# A nanobody against an Inquilinus head decoration protein

The starting design is a nanobody (VHH) of 113 residues, modeled against a head decoration protein from Inquilinus, possibly a single domain of it. Every structure and outcome here comes from prediction, with nothing measured at the bench.

Target sequence: MAHAQYSITPITGVDVLQAPSTVLGDFRGVKPATKVTGSNGVSYILALASANIAADTAIIVTAGTGSAAAGAGNYKTKVGEAVTTGQYFWAIGAAT

Starting nanobody: EVQLVESGGGVVQPGGSLRLSCVASRIISDDDYLAWYRQTPGNQRDWLATILEEDFIIYADSVKGRFTVSRDNAKNTVYLQMNSLRPEDTALYYCRDESRGYWGQGTLVTVSS

Predicted starting complex, target first:
């Protein structure tokens, strides 16, 4: 079986599948509040959790800083991926 | 590789204020994200705040309103201003390089009568 690590935007070197981490360097030069579009057309934003957030939960991401908490926003945590306060993570666009 | 040295910890009465400093061993640029954490015995280190470029700051929801972070790049220093201190703020306070995951050695804050 091939290595399970995936890259959604290989041209840019950004890996939107990167697991949540307290180390910003794990996100390879991407800063909070940065938006990317994956090859599948899905939008992502790098966020920093200001509180614990359950998996598959809508979030409000603060423009300019990338601070995120649960709420009726345009992004969500990924299915199966809860985050804890102080973690950076890729949030997925909550289309419709 | 950066070394971080916290200072300014001490004993303070409830309701008091204290300002901690974190001095870096080399020049801090706008791309260097620094954060404050604290730790009580037997617990994991708790994230408090991270300072971003252009002095944007993200705080944990639990400390908003009482703690403020600032930076003086000319002195390679990040500050944590703590106001309205409570006994539960007693902890070892750490500065961290968020880019590489490096910790300072910590400075002890004790809030007691």
């Amino acid at each position: 079986m091939a290595h399970a690590q995936y890259s959604i935007t290989p041209i840019t070197g950004v890996d939107v599948l990167q697991a949540p981490s307290t180390v910003l360097g794990d996100f390879r030069g991407v800063k909070p509040a940065t938006k990317v579009t994956g090859s599948n057309g899905v939008s992502y934003i790098l966020a920093l959790a200001s509180a614990n957030i359950a998996a598959d939960t809508a979030i409000i991401v603060t423009a300019g800083t990338g601070s995120a908490a649960a709420g009726a926003g345009n992004y969500k945590t990924k299915v199966g991926e809860a985050v804890t306060t102080g973690q950076y993570f890729w949030a997925i666009g909550a289309a419709t | 590789e950066v070394q971080l040295v916290e200072s300014g910890g001490g004993v303070v009465q409830p309701g008091g204020s204290l300002r901690l400093s974190c001095v870096a061993s080399r020049i801090i640029s706008d791309d260097d994200y620094l954060a404050w954490y604290r730790q009580t015995p037997g617990n994991q280190r708790d994230w408090l705040a991270t300072i971003l470029e252009e002095d944007f700051i993200i705080y944990a929801d639990s400390v908003k309103g009482r703690f403020t972070v600032s930076r003086d790049n000319a002195k390679n220093t990040v500050y944590l201003q703590m106001n309205s201190l409570r006994p539960e703020d007693t902890a070892l306070y750490y500065c961290r390089d968020e880019s590489r995951g490096y910790w300072g050695q910590g400075t002890l804050v004790t809030v007691s009568s």

Numbering runs sequentially along each chain and follows no antibody scheme.

The nanobody's CDR3 lies along a short target helix and the loop before it. R96 hydrogen-bonds to target T22, E98 to target L24 and Y88, and S99 to target G25. In CDR1, Y33 rests against target L24, K31 and P32. In CDR2, L52, F56 and I58 gather around target T65, while E53 meets target K31. From the framework, W47 covers target L48, S50, T85 and G86, and D61 hydrogen-bonds to target S50.

Each step makes one or more swaps in the parent sequence, the best design up to that point.

## Step 1: Y59F and S99Y

Binder Y59 grazes target S50, and S99 makes a backbone hydrogen bond with target G25. Relative to the starting design, Y59F with S99Y is predicted to strengthen the association, and the variant becomes the parent sequence.

Y99 keeps the backbone bond and lays its ring against target L24, while F59 remains peripheral. Covering the leucine may explain the gain, though neither swap is tried alone.

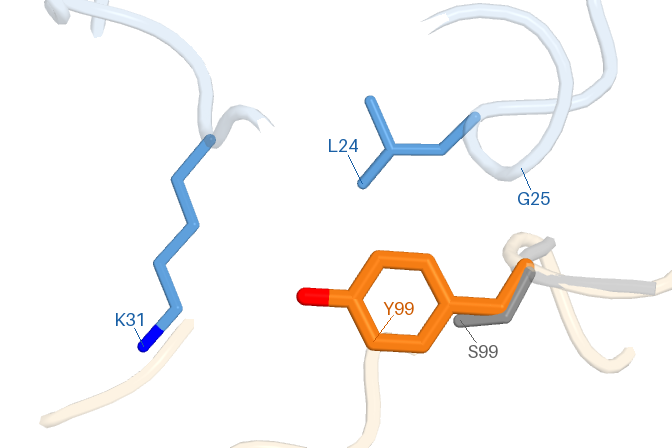
S99Y near target L24, G25 and K31, with the old side chain in gray, the new one in orange and target residues in blue. In every panel, a dashed line is a polar contact in that particular model; a bond that most other predictions lack is treated as absent in the text.

## Step 2: D31N, Y99L and G101Q

Binder D31 forms a salt bridge with target K31, Y99 engages target L24 and G25, and G101 brushes target V23. Together, D31N, Y99L and G101Q are expected to weaken binding sharply, so the parent sequence stays.

The variant cannot be placed reliably on the target. It loses a charge and a ring and adds bulk at a glycine, and any of these could be responsible.

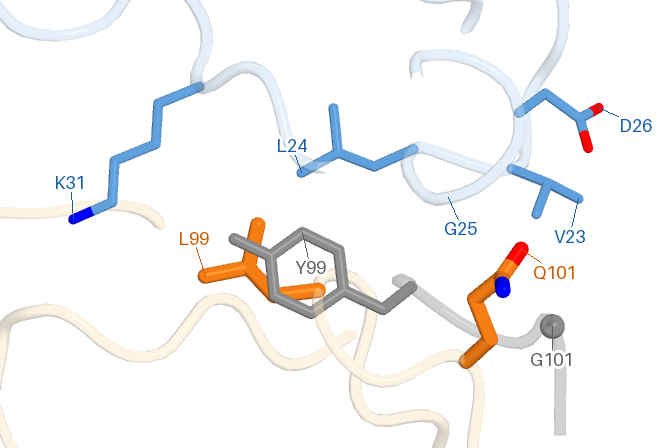
Y99L and G101Q beside target V23, L24, G25, D26 and K31.

## Step 3: T50K

Binder T50 makes only light contact with target L48 and Y88. Modeling suggests that, upon T50K, the binder loses affinity, and the swap is dropped.

The lysine reaches target L48 and hydrogen-bonds to the backbone of target G86. However, binder W47 loses target L48 and S50, and I58 loses target T65. The longer side chain probably crowds its neighbors.

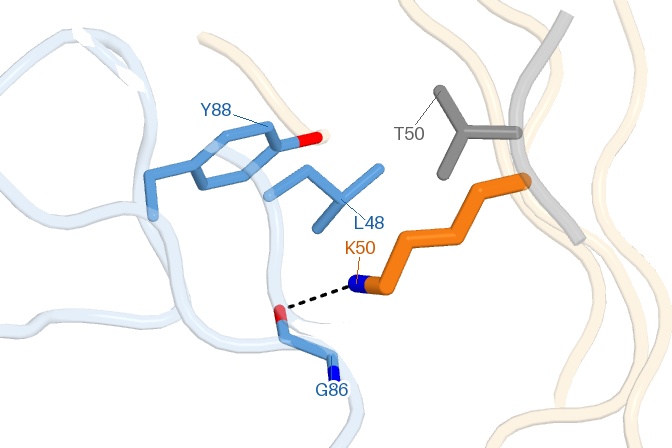
T50K with target L48, G86 and Y88.

## Step 4: I58L

Binder I58 sits against target L48, T65 and S67. I58L is a predicted affinity-reducing change and is set aside.

Leucine touches the same residues, although binder W47 loses target S50. The contacts explain little, but a side chain that branches next to the backbone may fit here better.

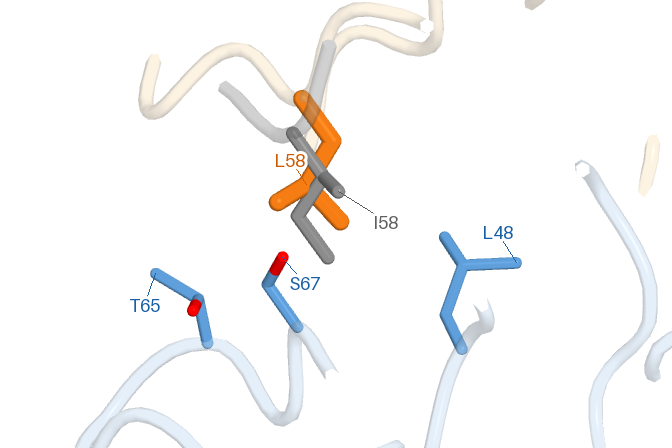
I58L with target L48, T65 and S67.

## Step 5: R96Y and Y99E

Binder R96 hydrogen-bonds to target T22, including its backbone, and Y99 lies against target L24 and G25. Relative to the parent sequence, R96Y with Y99E greatly weakens the modeled association, and neither is kept.

No dependable binding mode emerges. Tyrosine is unlikely to reproduce arginine's hydrogen bonds, and glutamate puts a charge beside a leucine, so either swap could be at fault.

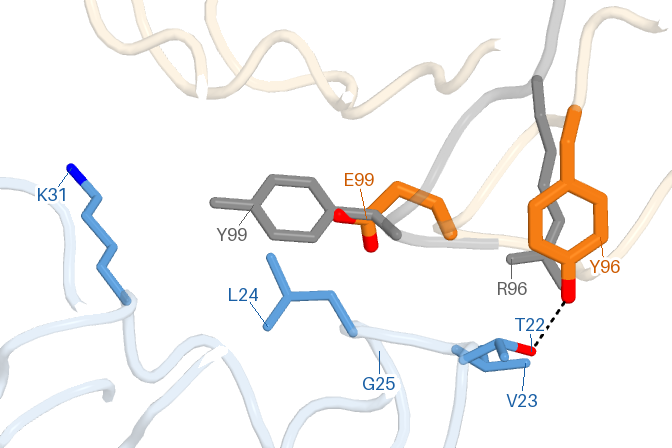
R96Y and Y99E near target T22, V23, L24, G25 and K31.

## Step 6: R96I and G101M

Binder R96 holds target T22, while G101 skims target V23. The pairing of R96I and G101M is expected to weaken binding and is discarded.

M101 settles against target V23, but I96 finds no lasting partner and the nanobody shifts. Binder Y37 and W47 now meet target T22, and W47 leaves target L48 and S50. The arginine's hydrogen bonds may have helped set the orientation, though the methionine could also drive the shift.

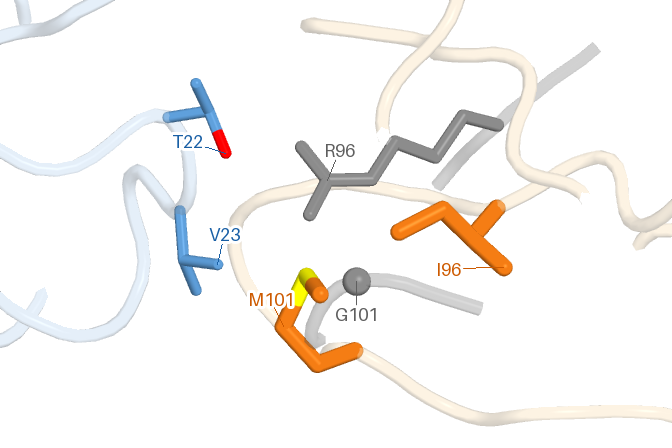
R96I and G101M with target T22 and V23.

## Step 7: Y33L

Binder Y33 spans target L24, K31 and P32. Upon Y33L, the binder is predicted to lose much of its affinity, and tyrosine stays.

The model gives no trustworthy arrangement of the complex. This single swap suggests that hydrophobicity is insufficient here, and that a broad ring suits the surface formed by leucine, proline and the lysine's carbon chain.

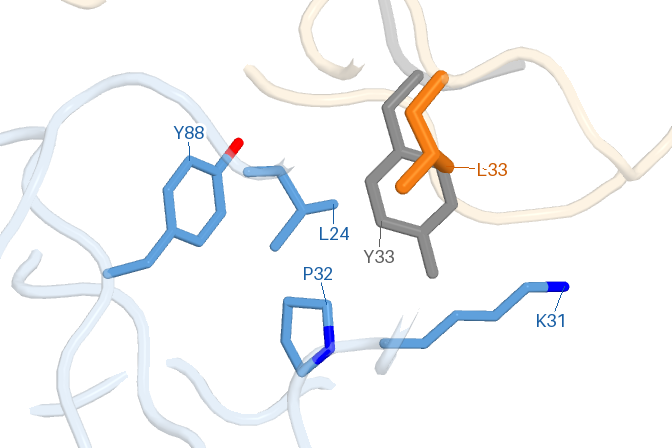
Y33L among target L24, K31, P32 and Y88.

## Step 8: T50W

Binder T50 lies just within reach of target L48 and Y88. In the modeled complex, T50W is an affinity-reducing change, so threonine remains.

The new ring contacts target L48, S50 and G86, while binder W47 loses target L48 and G86, and I58 also loses target L48. As with lysine, a large residue seems to gain its contacts at its neighbors' expense.

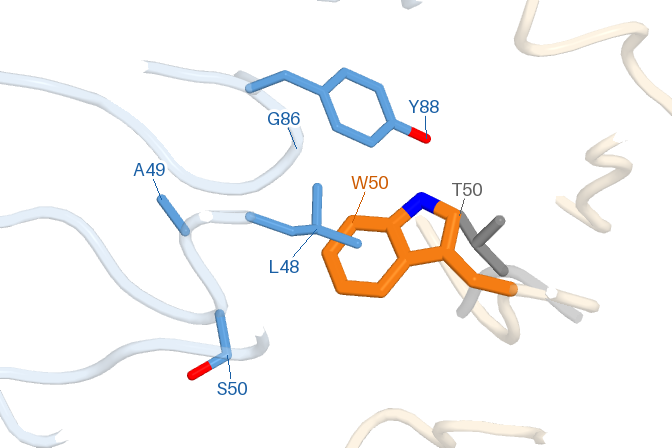
T50W with target L48, A49, S50, G86 and Y88.

## Step 9: Y33E and R100L

Binder Y33 covers target L24, K31 and P32, and R100 grazes target V23. Relative to the parent sequence, Y33E with R100L weakens the predicted association and is not retained.

E33 keeps target L24 and forms a salt bridge with target K31, but gives up target P32, which binder L52 now touches. L100 stays marginal. The salt bridge may partly compensate for the missing ring, although R100L clouds the comparison.

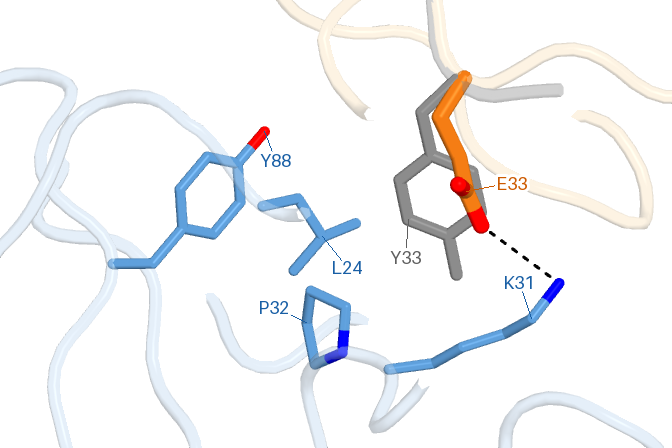
Y33E among target L24, K31, P32 and Y88.

## Step 10: E98F

Binder E98 hydrogen-bonds to target Y88 and, backbone to backbone, to target L24. E98F is expected to weaken binding severely and is rejected.

The variant has no convincing placement on the target. Phenylalanine cannot hydrogen-bond to the tyrosine's hydroxyl, and its ring may be too bulky for the site.

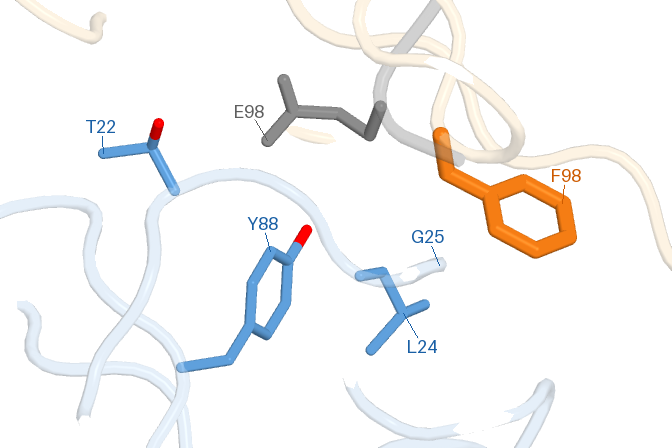
E98F near target T22, L24, G25 and Y88.

## Step 11: E98Q

Binder E98, with its bonds to target L24 and Y88, now becomes glutamine. Modeling suggests that the binder gains affinity, and E98Q enters the parent sequence.

Q98 preserves both bonds and also nestles against target Y88, while binder R96 fits less snugly against target T22 but stays bonded. A neutral amide offers the same reach and probably costs less to bury than a carboxylate.

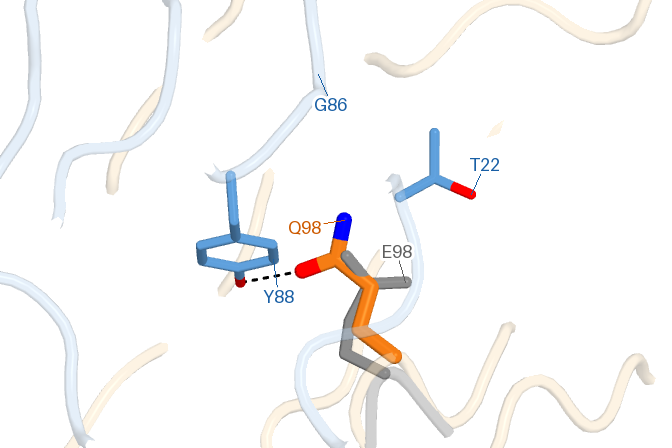
E98Q with target T22, G86 and Y88.

## Step 12: F59Y and Y99F

Binder F59 brushes target S50, and Y99 now contacts target L24, G25 and G29. F59Y with Y99F is computed to be an affinity-reducing change, and the parent sequence stands.

Both new residues keep their predecessors' contacts, though binder Q98 loses its close fit against target Y88. The contacts do not reveal whether the added hydroxyl or the removed one matters more.

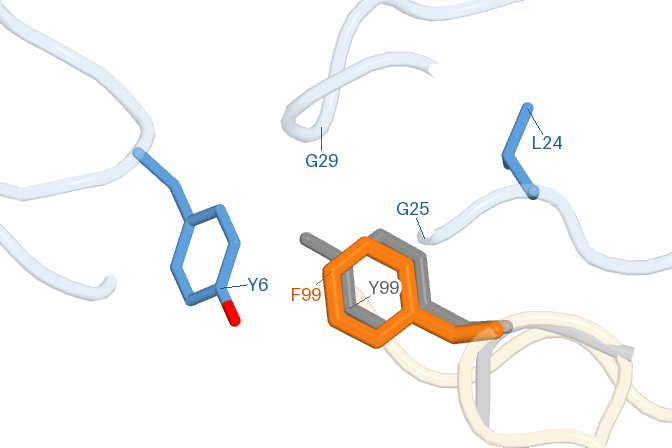
Y99F with target Y6, L24, G25 and G29.

## Step 13: Y33W, E53D and Y99F

Binder Y33 rests on target L24 and P32, E53 forms a salt bridge with target K31, and Y99 lies along target L24, G25 and G29. Relative to the parent sequence, Y33W, E53D and Y99F weaken the modeled association, and all are dropped.

W33 adds contact with target K31, the shorter D53 disengages, and F99 keeps the tyrosine's contacts. Binder Q98 again loosens against target Y88. Y99F is common to both steps with that loosening, which makes it a suspect without isolating it.

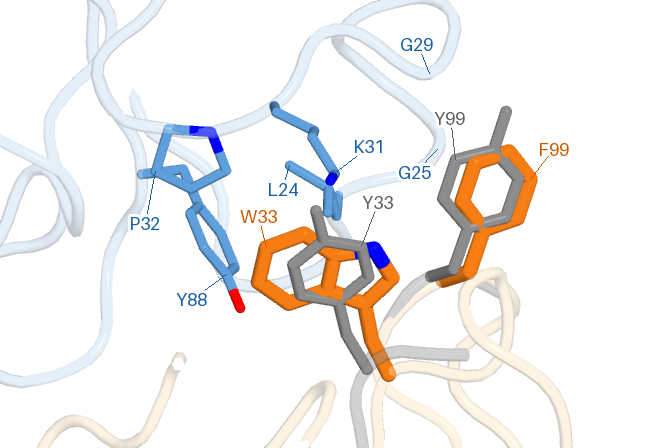
Y33W and Y99F with target L24, G25, G29, K31, P32 and Y88.

## Step 14: I58V, F59Y and Q98N

Binder I58 meets target L48, T65 and S67, F59 skims target S50, and Q98 bonds to target L24 and Y88. Combining I58V, F59Y and Q98N is expected to weaken binding, so none is adopted.

V58 and Y59 preserve their contacts, but N98 keeps only the backbone bond to target L24. The salt bridge from binder D31 to target K31 also disappears. Asparagine, one carbon shorter, probably cannot reach target Y88, which may account for the decline.

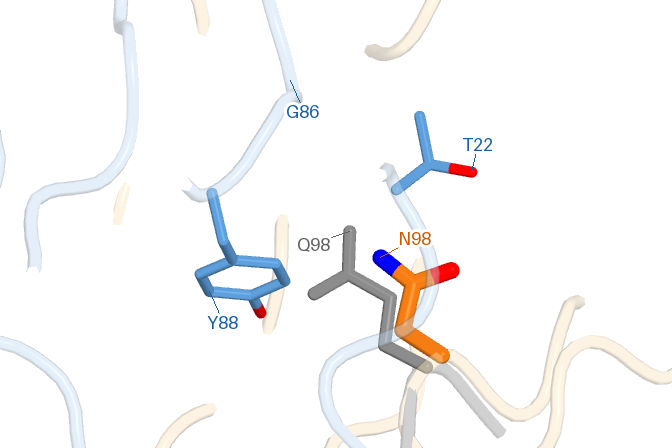
Q98N with target T22, G86 and Y88.

## Step 15: I58L, F59L and R96V

Binder I58 touches target L48, T65 and S67, F59 borders target S50, and R96 bonds to target T22. Upon I58L, F59L and R96V, the binder suffers a large predicted loss of affinity, and the parent sequence is unchanged.

The complex is too uncertain to read. I58L was already unfavorable alone, and valine's side chain cannot hydrogen-bond to target T22, so the penalties may add up.

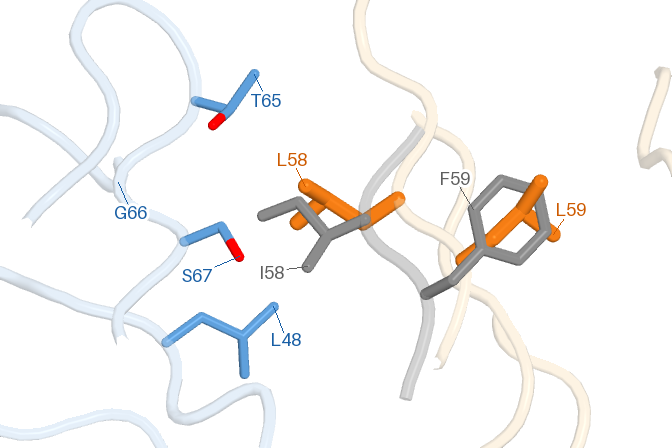
I58L and F59L near target L48, T65, G66 and S67.

## Step 16: L52Q

Binder L52 leans on target T65. L52Q is a predicted affinity-enhancing change and joins the parent sequence.

Q52 has no persistent partner on the target. Binder F56 gains target P32, while E53 loses its salt bridge with target K31 and W47 loses target S50. CDR2 may settle more comfortably, but the contacts offer no clear explanation.

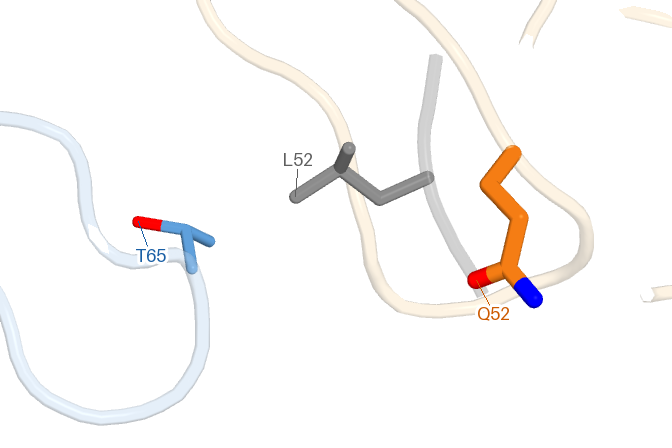
L52Q beside target T65.

## Step 17: Q98P

Binder Q98 bonds to target L24 and both bonds to and rests against target Y88. Relative to the parent sequence, Q98P drastically weakens the computed association, and glutamine stays.

The backbone bond to target L24 survives, but contact with target Y88 vanishes, and binder F56 leaves target P32. As with asparagine, the missing side-chain bond is a likely cause, and proline may also strain CDR3.

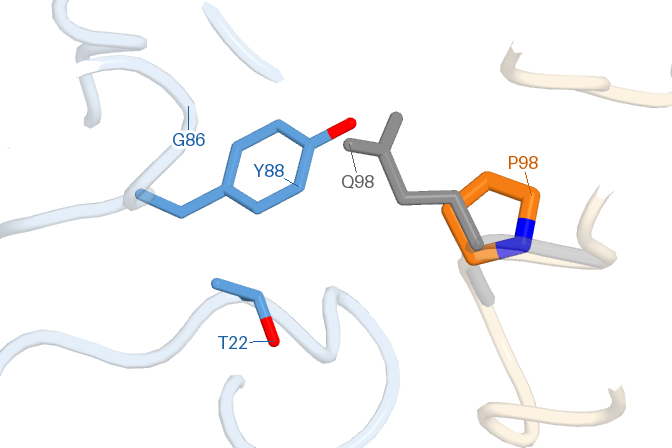
Q98P with target T22, G86 and Y88.

## Step 18: E53D, D55G and I58V

Binder E53 now has no stable target contact, D55 grazes target T65, and I58 meets target L48, T65 and S67. Together, E53D, D55G and I58V are expected to improve binding, and all are carried forward.

The contacts are essentially unchanged and do not explain the gain. Glycine may ease the CDR2 turn, and valine retains isoleucine's branching. E53D and I58V each appeared earlier in an unfavorable combination, so no single swap can take the credit.

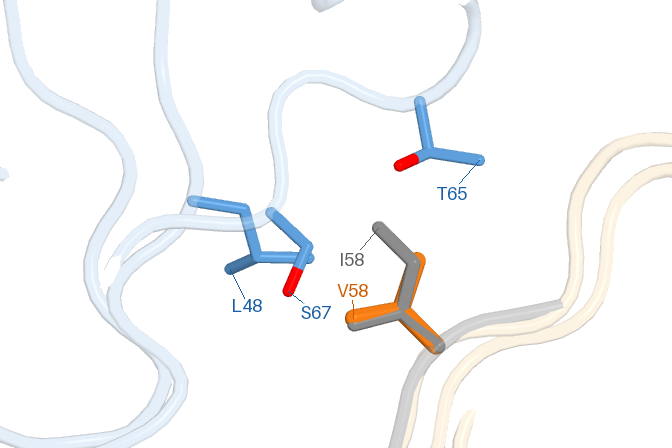
I58V with target L48, T65 and S67.

## What the target favors

The best design combines L52Q, E53D, D55G, I58V, Y59F, E98Q and S99Y. Its modeled interface is confident, and its predicted binding is far better than that of the starting design.

Final nanobody: EVQLVESGGGVVQPGGSLRLSCVASRIISDDDYLAWYRQTPGNQRDWLATIQDEGFIVFADSVKGRFTVSRDNAKNTVYLQMNSLRPEDTALYYCRDQYRGYWGQGTLVTVSS

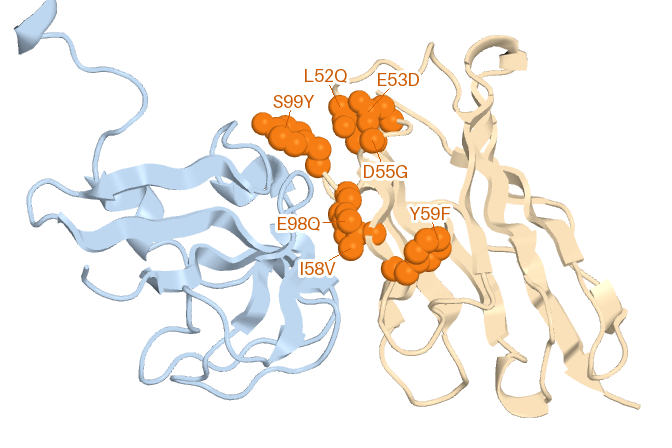
The final complex, with the target in pale blue, the binder in pale orange and side chains that differ from the start as orange spheres.

The predictions favor tyrosines around target L24, with binder Y33 extending to target P32 and Y99 lying along target G25. Binder position 98 does best with glutamine, which is neutral and long enough to hydrogen-bond to target Y88. Arginine at binder position 96 appears well suited to target T22, although it was only ever replaced alongside other swaps.

Around target L48 and T65, the models favor binder W47 and F56, with isoleucine or valine at position 58 and a small residue such as threonine at position 50. Binder D61 holds target S50 through hydrogen bonds. W47, F56 and D61 were never varied, so their importance is inferred from contacts alone.

On the binder, the predictions argue against leucine at 33 or 58, long or bulky side chains at 50, and residues at 98 that cannot bond to target Y88. New contacts appear to be of little value when they displace those of neighboring residues.